The starting design is a 94-residue minibinder against a Streptomyces UbiC transcription regulator-associated domain-containing protein.

Target sequence: MRALIRPDVDWPHDVEVADSSPCRATDELAERLDVEPGTVLQRQVVECLDPGGRSAMLVTSWWPGRRRPHHDYVAEIDVIALDADQAHALGLTVDTAAYRLLRTRIDTAGRPVETADLILPMDRWTIRL

Starting binder: MSLSARIVPLPDPGRVAIEFEDDDGRYRVDPDADRVVFRSGDREYELRLRRDGDDLTLTFENGARIIVDLRRWPPSSPAAQLALRLFERRLRRR

Nothing here is measured: all structures are predicted, and each effect is judged from the computed interface.

Target residues are labelled as such; all others are the binder's. The strand carrying Arg65, Ile67 and Asp69 pairs with the backbone of target Ile127 and Leu129. Beside it, Phe60 rests against target Val79, Tyr99 and Met122, while Asp55 and Arg72 form salt bridges with target Arg128 and Asp72, respectively. This design is the first incumbent, the best so far, and each variant modifies the current incumbent.

## Variant 1

Changing methionine 1 to serine, serine 2 to leucine, alanine 5 to isoleucine and leucine 86 to phenylalanine greatly improves predicted binding. The pose shifts and the first strand joins the interface: Leu2 and Leu3 pair with the backbone of target Val79, and Ile5 with that of target Ile77. Leu2 also covers target Val79 and Ile80, Ser1 and Ser4 meet target Asp78, and Phe86 reaches target Asp34. The added strand pairing probably outweighs the contacts Ser40 and Tyr45 lose with target Val79. All four substitutions carry forward.

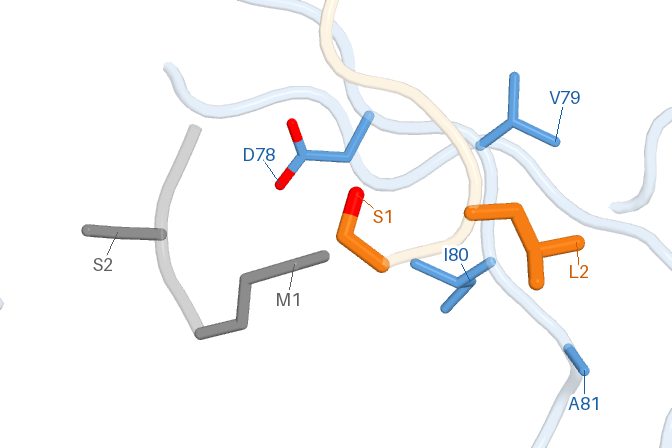
Serine 2 to leucine and methionine 1 to serine near target Asp78, Val79 and Ile80, with old side chains gray, new ones orange and target residues blue. In every panel, a dashed line is a polar contact in that particular model; only those that persist from model to model count as bonds in the text.

## Variant 2

With phenylalanine 60, glycine 63 and arginine 90 all changed to leucine, the binder is predicted to perform far worse than the incumbent. Leu90 adds contact with target Arg32, but Leu60 loses target Val79, Tyr99 and Met122. Leucine may be too small to span that hydrophobic patch.

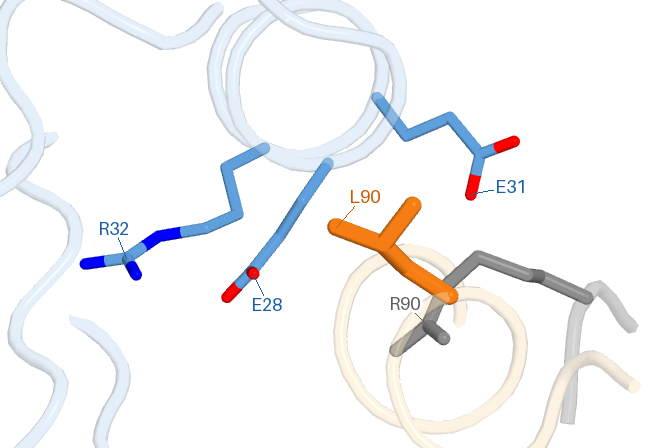
Arginine 90 to leucine near target Glu28, Glu31 and Arg32.

## Variant 3

After changing serine 4 to alanine, arginine 6 to glutamate and alanine 64 to arginine, computed affinity declines sharply. Ala4 cannot hydrogen-bond to target Asp78, and Glu6 leaves target Glu76. Arg64 gains a salt bridge with target Asp123 but approaches target Arg2, so like charges may repel at both sites.

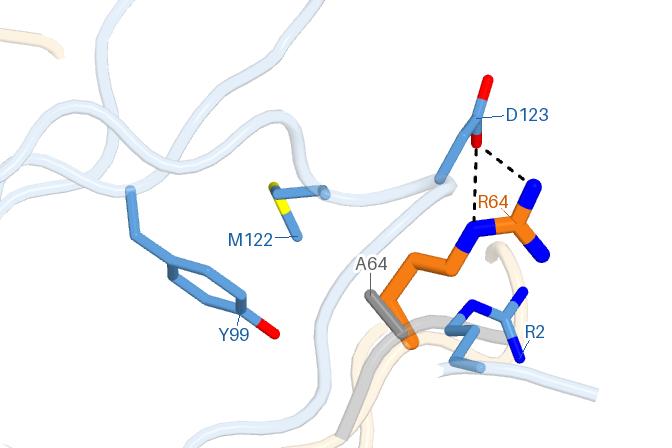
Alanine 64 to arginine near target Arg2, Met122 and Asp123.

## Variant 4

Introducing serine 4 to alanine, isoleucine 5 to valine, alanine 83 to proline and arginine 93 to methionine greatly lowers predicted affinity. The pose moves and all four positions disengage, breaking the salt bridge from Arg93 to target Glu31. Proline plausibly distorts the helix where Ala83 met target Val74 and Ile106.

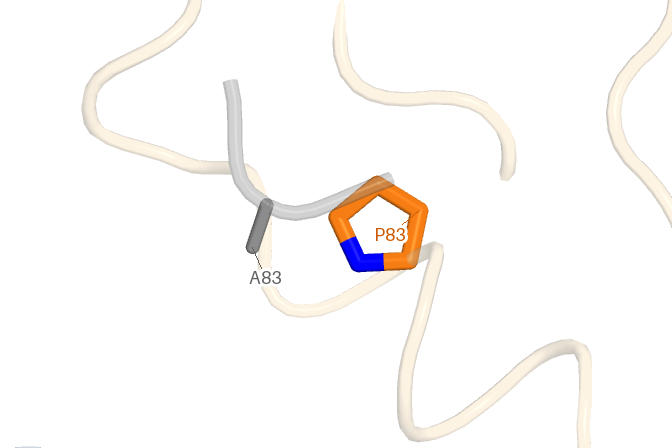
Alanine 83 to proline, with no target residue close enough to draw.

## Variant 5

The modelled effect of phenylalanine 60 to glutamine, arginine 65 to lysine and leucine 84 to arginine is reduced binding. Gln60 trades the ring's packing for a hydrogen bond to target Tyr99, Lys65 loses its bond to that residue, and Arg84 leaves target Val74. Polar groups seem poor replacements for the hydrophobic contacts.

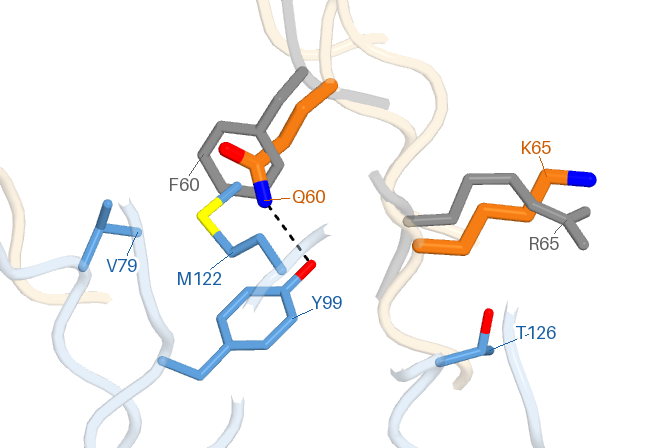
Arginine 65 to lysine and phenylalanine 60 to glutamine near target Tyr99, Met122 and Thr126.

## Variant 6

A variant combining leucine 2 to phenylalanine, isoleucine 5 to alanine and proline 13 to arginine is expected to bind worse than the incumbent. Strand pairing survives and Arg13 stays off the interface. However, Phe2 misses target Ile80 and Arg93 loses its salt bridge, either of which could contribute.

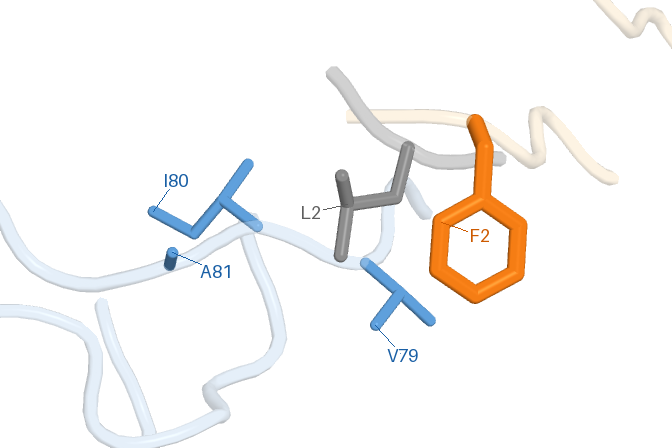
Leucine 2 to phenylalanine near target Val79 and Ile80.

## Variant 7

Computed affinity falls steeply with phenylalanine 60 to valine, serine 77 to tyrosine and alanine 79 to phenylalanine. In a shifted pose, Val60 only grazes target Met122, and Tyr77 drops the hydrogen bond to target Asp72. Phe79 gains target Ile106, apparently too little to compensate.

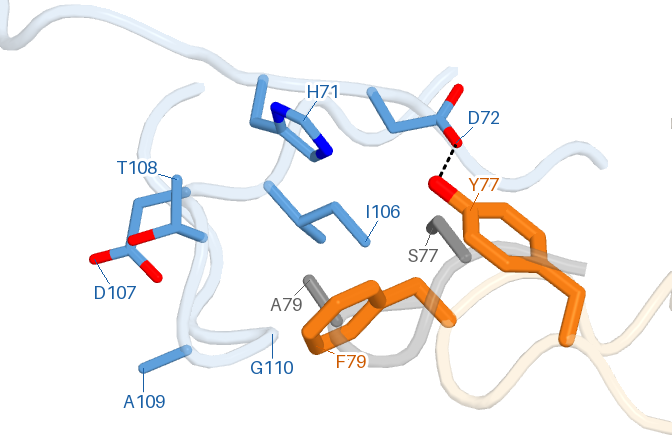
Alanine 79 to phenylalanine and serine 77 to tyrosine near target Asp72, Ile106 and Thr108.

## Variant 8

Introducing leucine 2 to methionine, leucine 3 to asparagine and aspartate 69 to valine markedly lowers modelled affinity. Val69 keeps its backbone bond to target Leu129, but positions 2 and 3 lose both pairing and packing with target Val79. The loosened first strand is the likely cost.

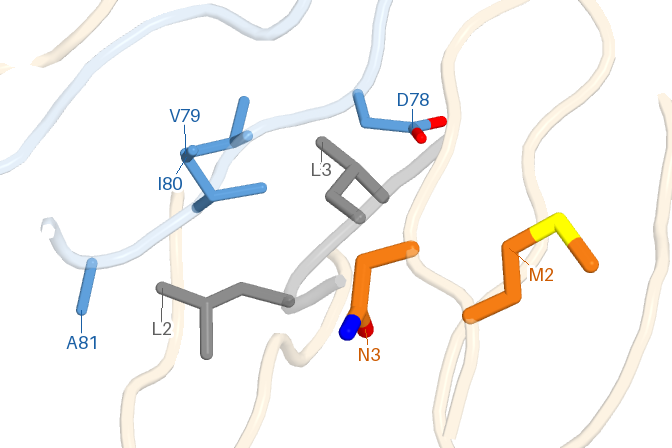
Leucine 3 to asparagine and leucine 2 to methionine near target Asp78, Val79 and Ile80.

## Variant 9

Changing serine 4 to glutamate, leucine 84 to phenylalanine and arginine 93 to tryptophan strongly reduces predicted binding. The binder repositions, with both new rings on target Leu129 and Leu2 off target Val79. Glu4 loses the bond to target Asp78, perhaps through charge repulsion.

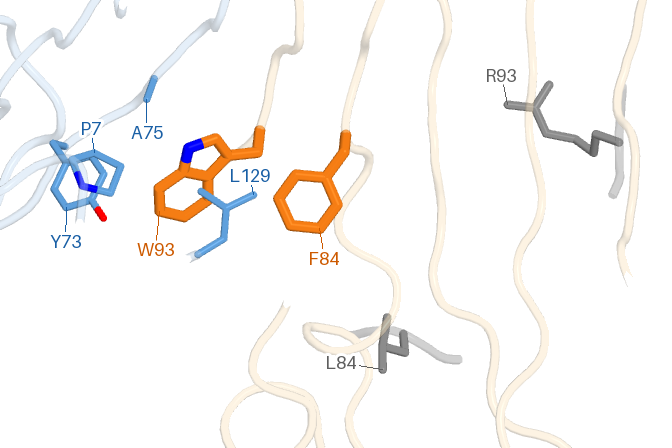
Leucine 84 to phenylalanine and arginine 93 to tryptophan near target Tyr73 and Leu129.

## Variant 10

With serine 1 to alanine, isoleucine 5 to alanine, tryptophan 73 to tyrosine and phenylalanine 86 to arginine, the binder is predicted to perform worse. Arg86 gains a salt bridge to target Glu76 and a hydrogen bond to target Thr104. Yet the pose shifts and Ala5 no longer pairs with target Ile77, which may matter more.

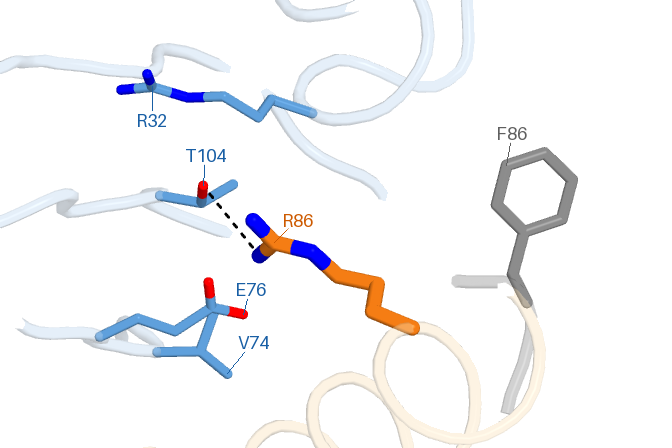
Phenylalanine 86 to arginine near target Glu76 and Thr104.

## Variant 11

Computed affinity declines with leucine 3 to phenylalanine, phenylalanine 60 to leucine and alanine 79 to glutamate. Phe3 preserves the contacts with target Val79, and Glu79 adds target Ala109. Leu60 retains only target Met122, again suggesting an underfilled patch.

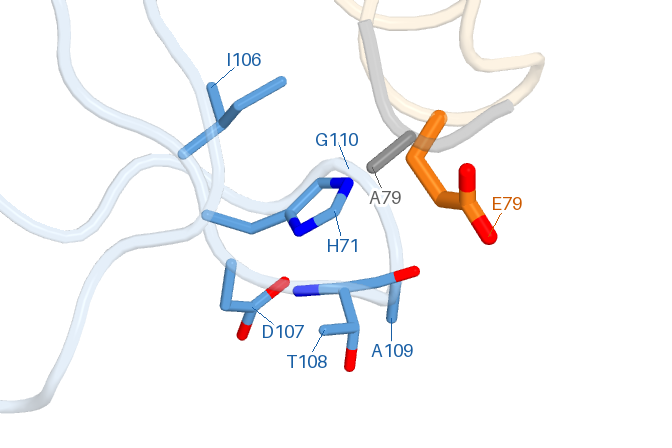
Alanine 79 to glutamate near target Thr108 and Ala109.

## Variant 12

Introducing leucine 2 to tyrosine, phenylalanine 60 to arginine and leucine 91 to valine sharply lowers expected affinity. Tyr2 keeps its packing but loses the backbone bond to target Val79. Arg60 reaches only target Met122, and its charge probably suits this nonpolar surface poorly.

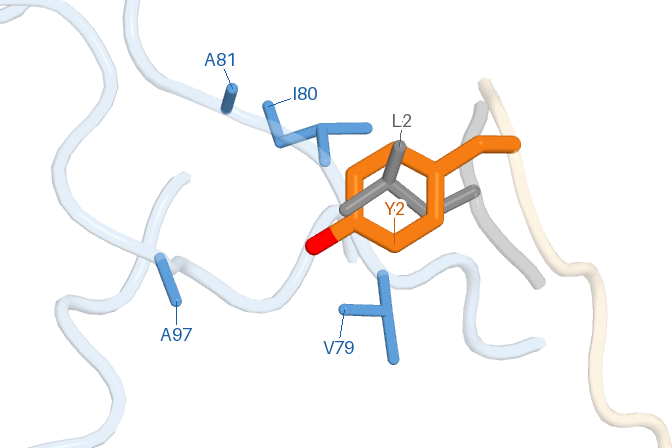
Leucine 2 to tyrosine near target Val79 and Ile80.

## Variant 13

The predicted effect of serine 4 to isoleucine, phenylalanine 60 to leucine and arginine 65 to proline is much weaker binding. Ile4 gives up the hydrogen bond to target Asp78, and Leu60 again holds only target Met122. Pro65 still pairs with target Ile127 but loses the bond to target Tyr99, plausibly because proline lacks an amide hydrogen.

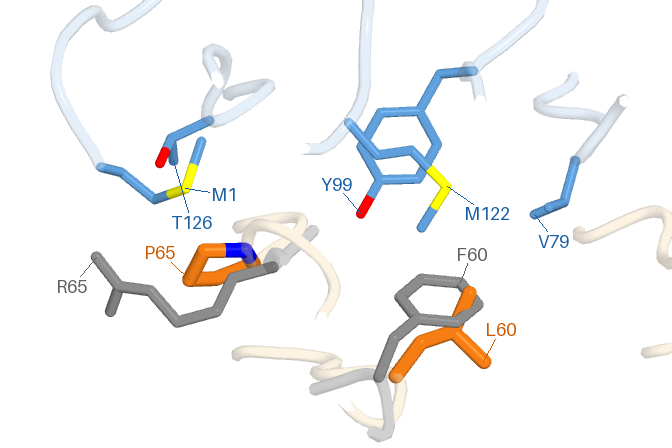
Arginine 65 to proline and phenylalanine 60 to leucine near target Tyr99, Met122 and Thr126.

## Variant 14

Combining asparagine 62 to aspartate, alanine 64 to leucine and leucine 91 to lysine gives far worse modelled binding than the incumbent. Asp62 loses the backbone bond to target Arg2. Leu64 lies against target Tyr99 and Met122 while Phe60 loses its whole patch, as though crowded out.

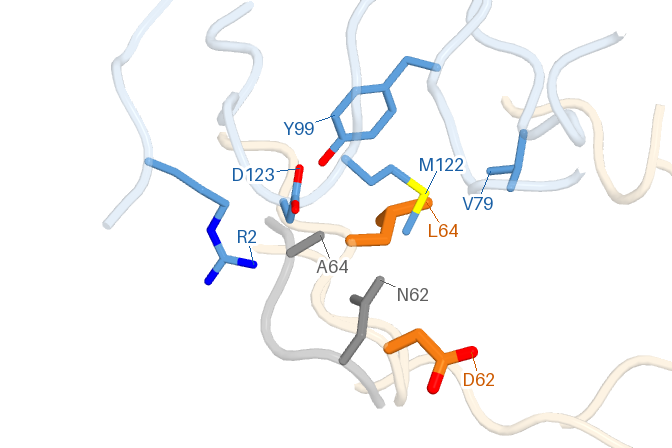
Alanine 64 to leucine and asparagine 62 to aspartate near target Arg2, Tyr99 and Met122.

## Variant 15

With alanine 64 to valine, valine 68 to alanine, alanine 79 to histidine and phenylalanine 86 to tryptophan, computed affinity drops steeply. Val64, His79 and Trp86 reach target Tyr99, Asp72 and Val74, respectively. But backbone bonds from Asn62 and Gly63 to target Arg2, and from Arg65 to target Ile127, disappear, suggesting that bulk at position 64 disturbs its neighbours.

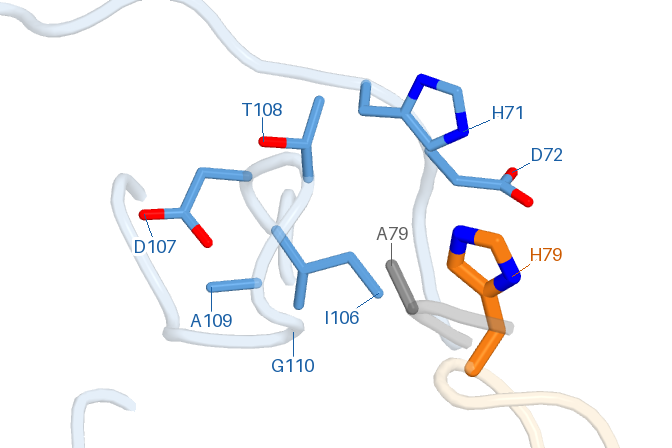
Alanine 79 to histidine near target Asp72 and Thr108.

## Variant 16

Introducing glycine 63 to tyrosine, alanine 80 to tryptophan and phenylalanine 87 to tryptophan greatly lowers predicted affinity. Tyr63 meets target Met122, while Phe60 loses target Tyr99. Trp80 makes no lasting contact and Trp87 merely brushes target Val74 and Ala75, so these large rings may fit poorly.

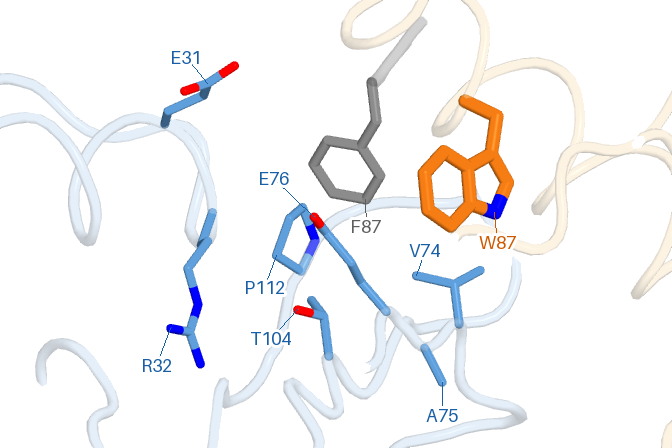
Phenylalanine 87 to tryptophan near target Val74, Ala75 and Thr104.

## Variant 17

Changing valine 16 to isoleucine, alanine 80 to methionine and phenylalanine 87 to serine improves predicted binding. None of the new side chains touches the target consistently, and the packing of Phe87 against target Val74 and Thr104 is gone. The contacts do not explain the gain. All three substitutions carry forward.

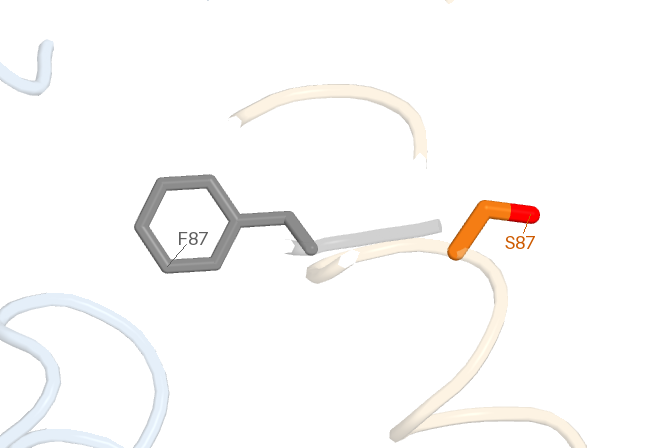
Phenylalanine 87 to serine, with no target residue near enough to show.

## Variant 18

With tyrosine 27 to methionine, aspartate 34 to threonine and tryptophan 73 to tyrosine, the binder is predicted to outperform the incumbent. Met27 and Thr34 lie off the interface. Binder Tyr73 still rests on target Leu129, but loses tryptophan's hydrogen bond to that backbone and its contact with target Tyr73. Arg72 now hydrogen-bonds to target Tyr73, and Phe86 settles against target Val74 and Thr104, which may account for the gain. All three substitutions are kept.

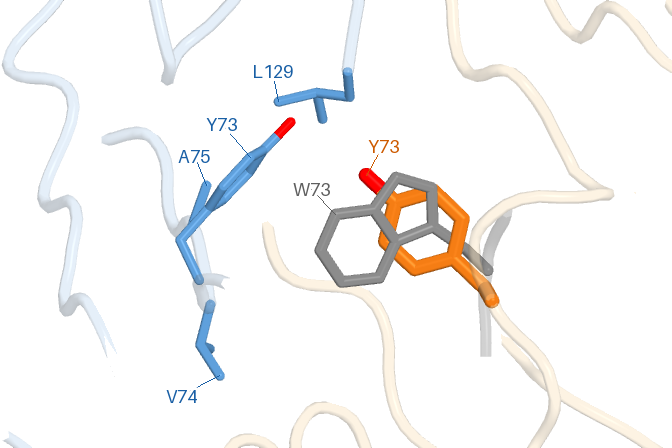
Tryptophan 73 to tyrosine near target Tyr73 and Leu129.

## The final design

Variant 18 is the overall best, combining the substitutions of variants 1, 17 and 18, and is predicted to bind far better than the starting design.

Final binder: SLLSIRIVPLPDPGRIAIEFEDDDGRMRVDPDATRVVFRSGDREYELRLRRDGDDLTLTFENGARIIVDLRRYPPSSPAMQLALRFSERRLRRR

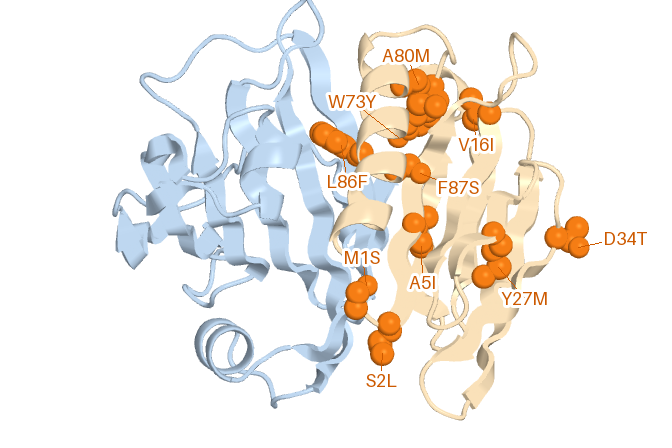
The final complex, with the target pale blue, the binder pale orange and side chains that differ from the start as orange spheres.

The predictions favor a binder that pairs with two target strands: Leu2, Leu3 and Ile5 along target Ile77 and Val79, and Arg65, Ile67 and Asp69 along target Ile127 and Leu129. They favor aliphatic packing at positions 2 and 3, a small hydrogen-bonding serine at 4 facing target Asp78, and phenylalanine at 60 spanning target Val79, Tyr99 and Met122, with little bulk at 63 and 64. On the helix, hydrophobic Leu82 and Phe86 cover target Val74. Around this core, arginines meet target Glu31, Asp34, Asp72 and Glu76, and Asp55 meets target Arg128.

No substitution is tested alone, so individual roles remain inferences. With that caution, the predictions argue against smaller or polar replacements for Phe60, larger residues at 64, proline in the paired strand or helix, like charges facing each other, and changes that loosen the first strand.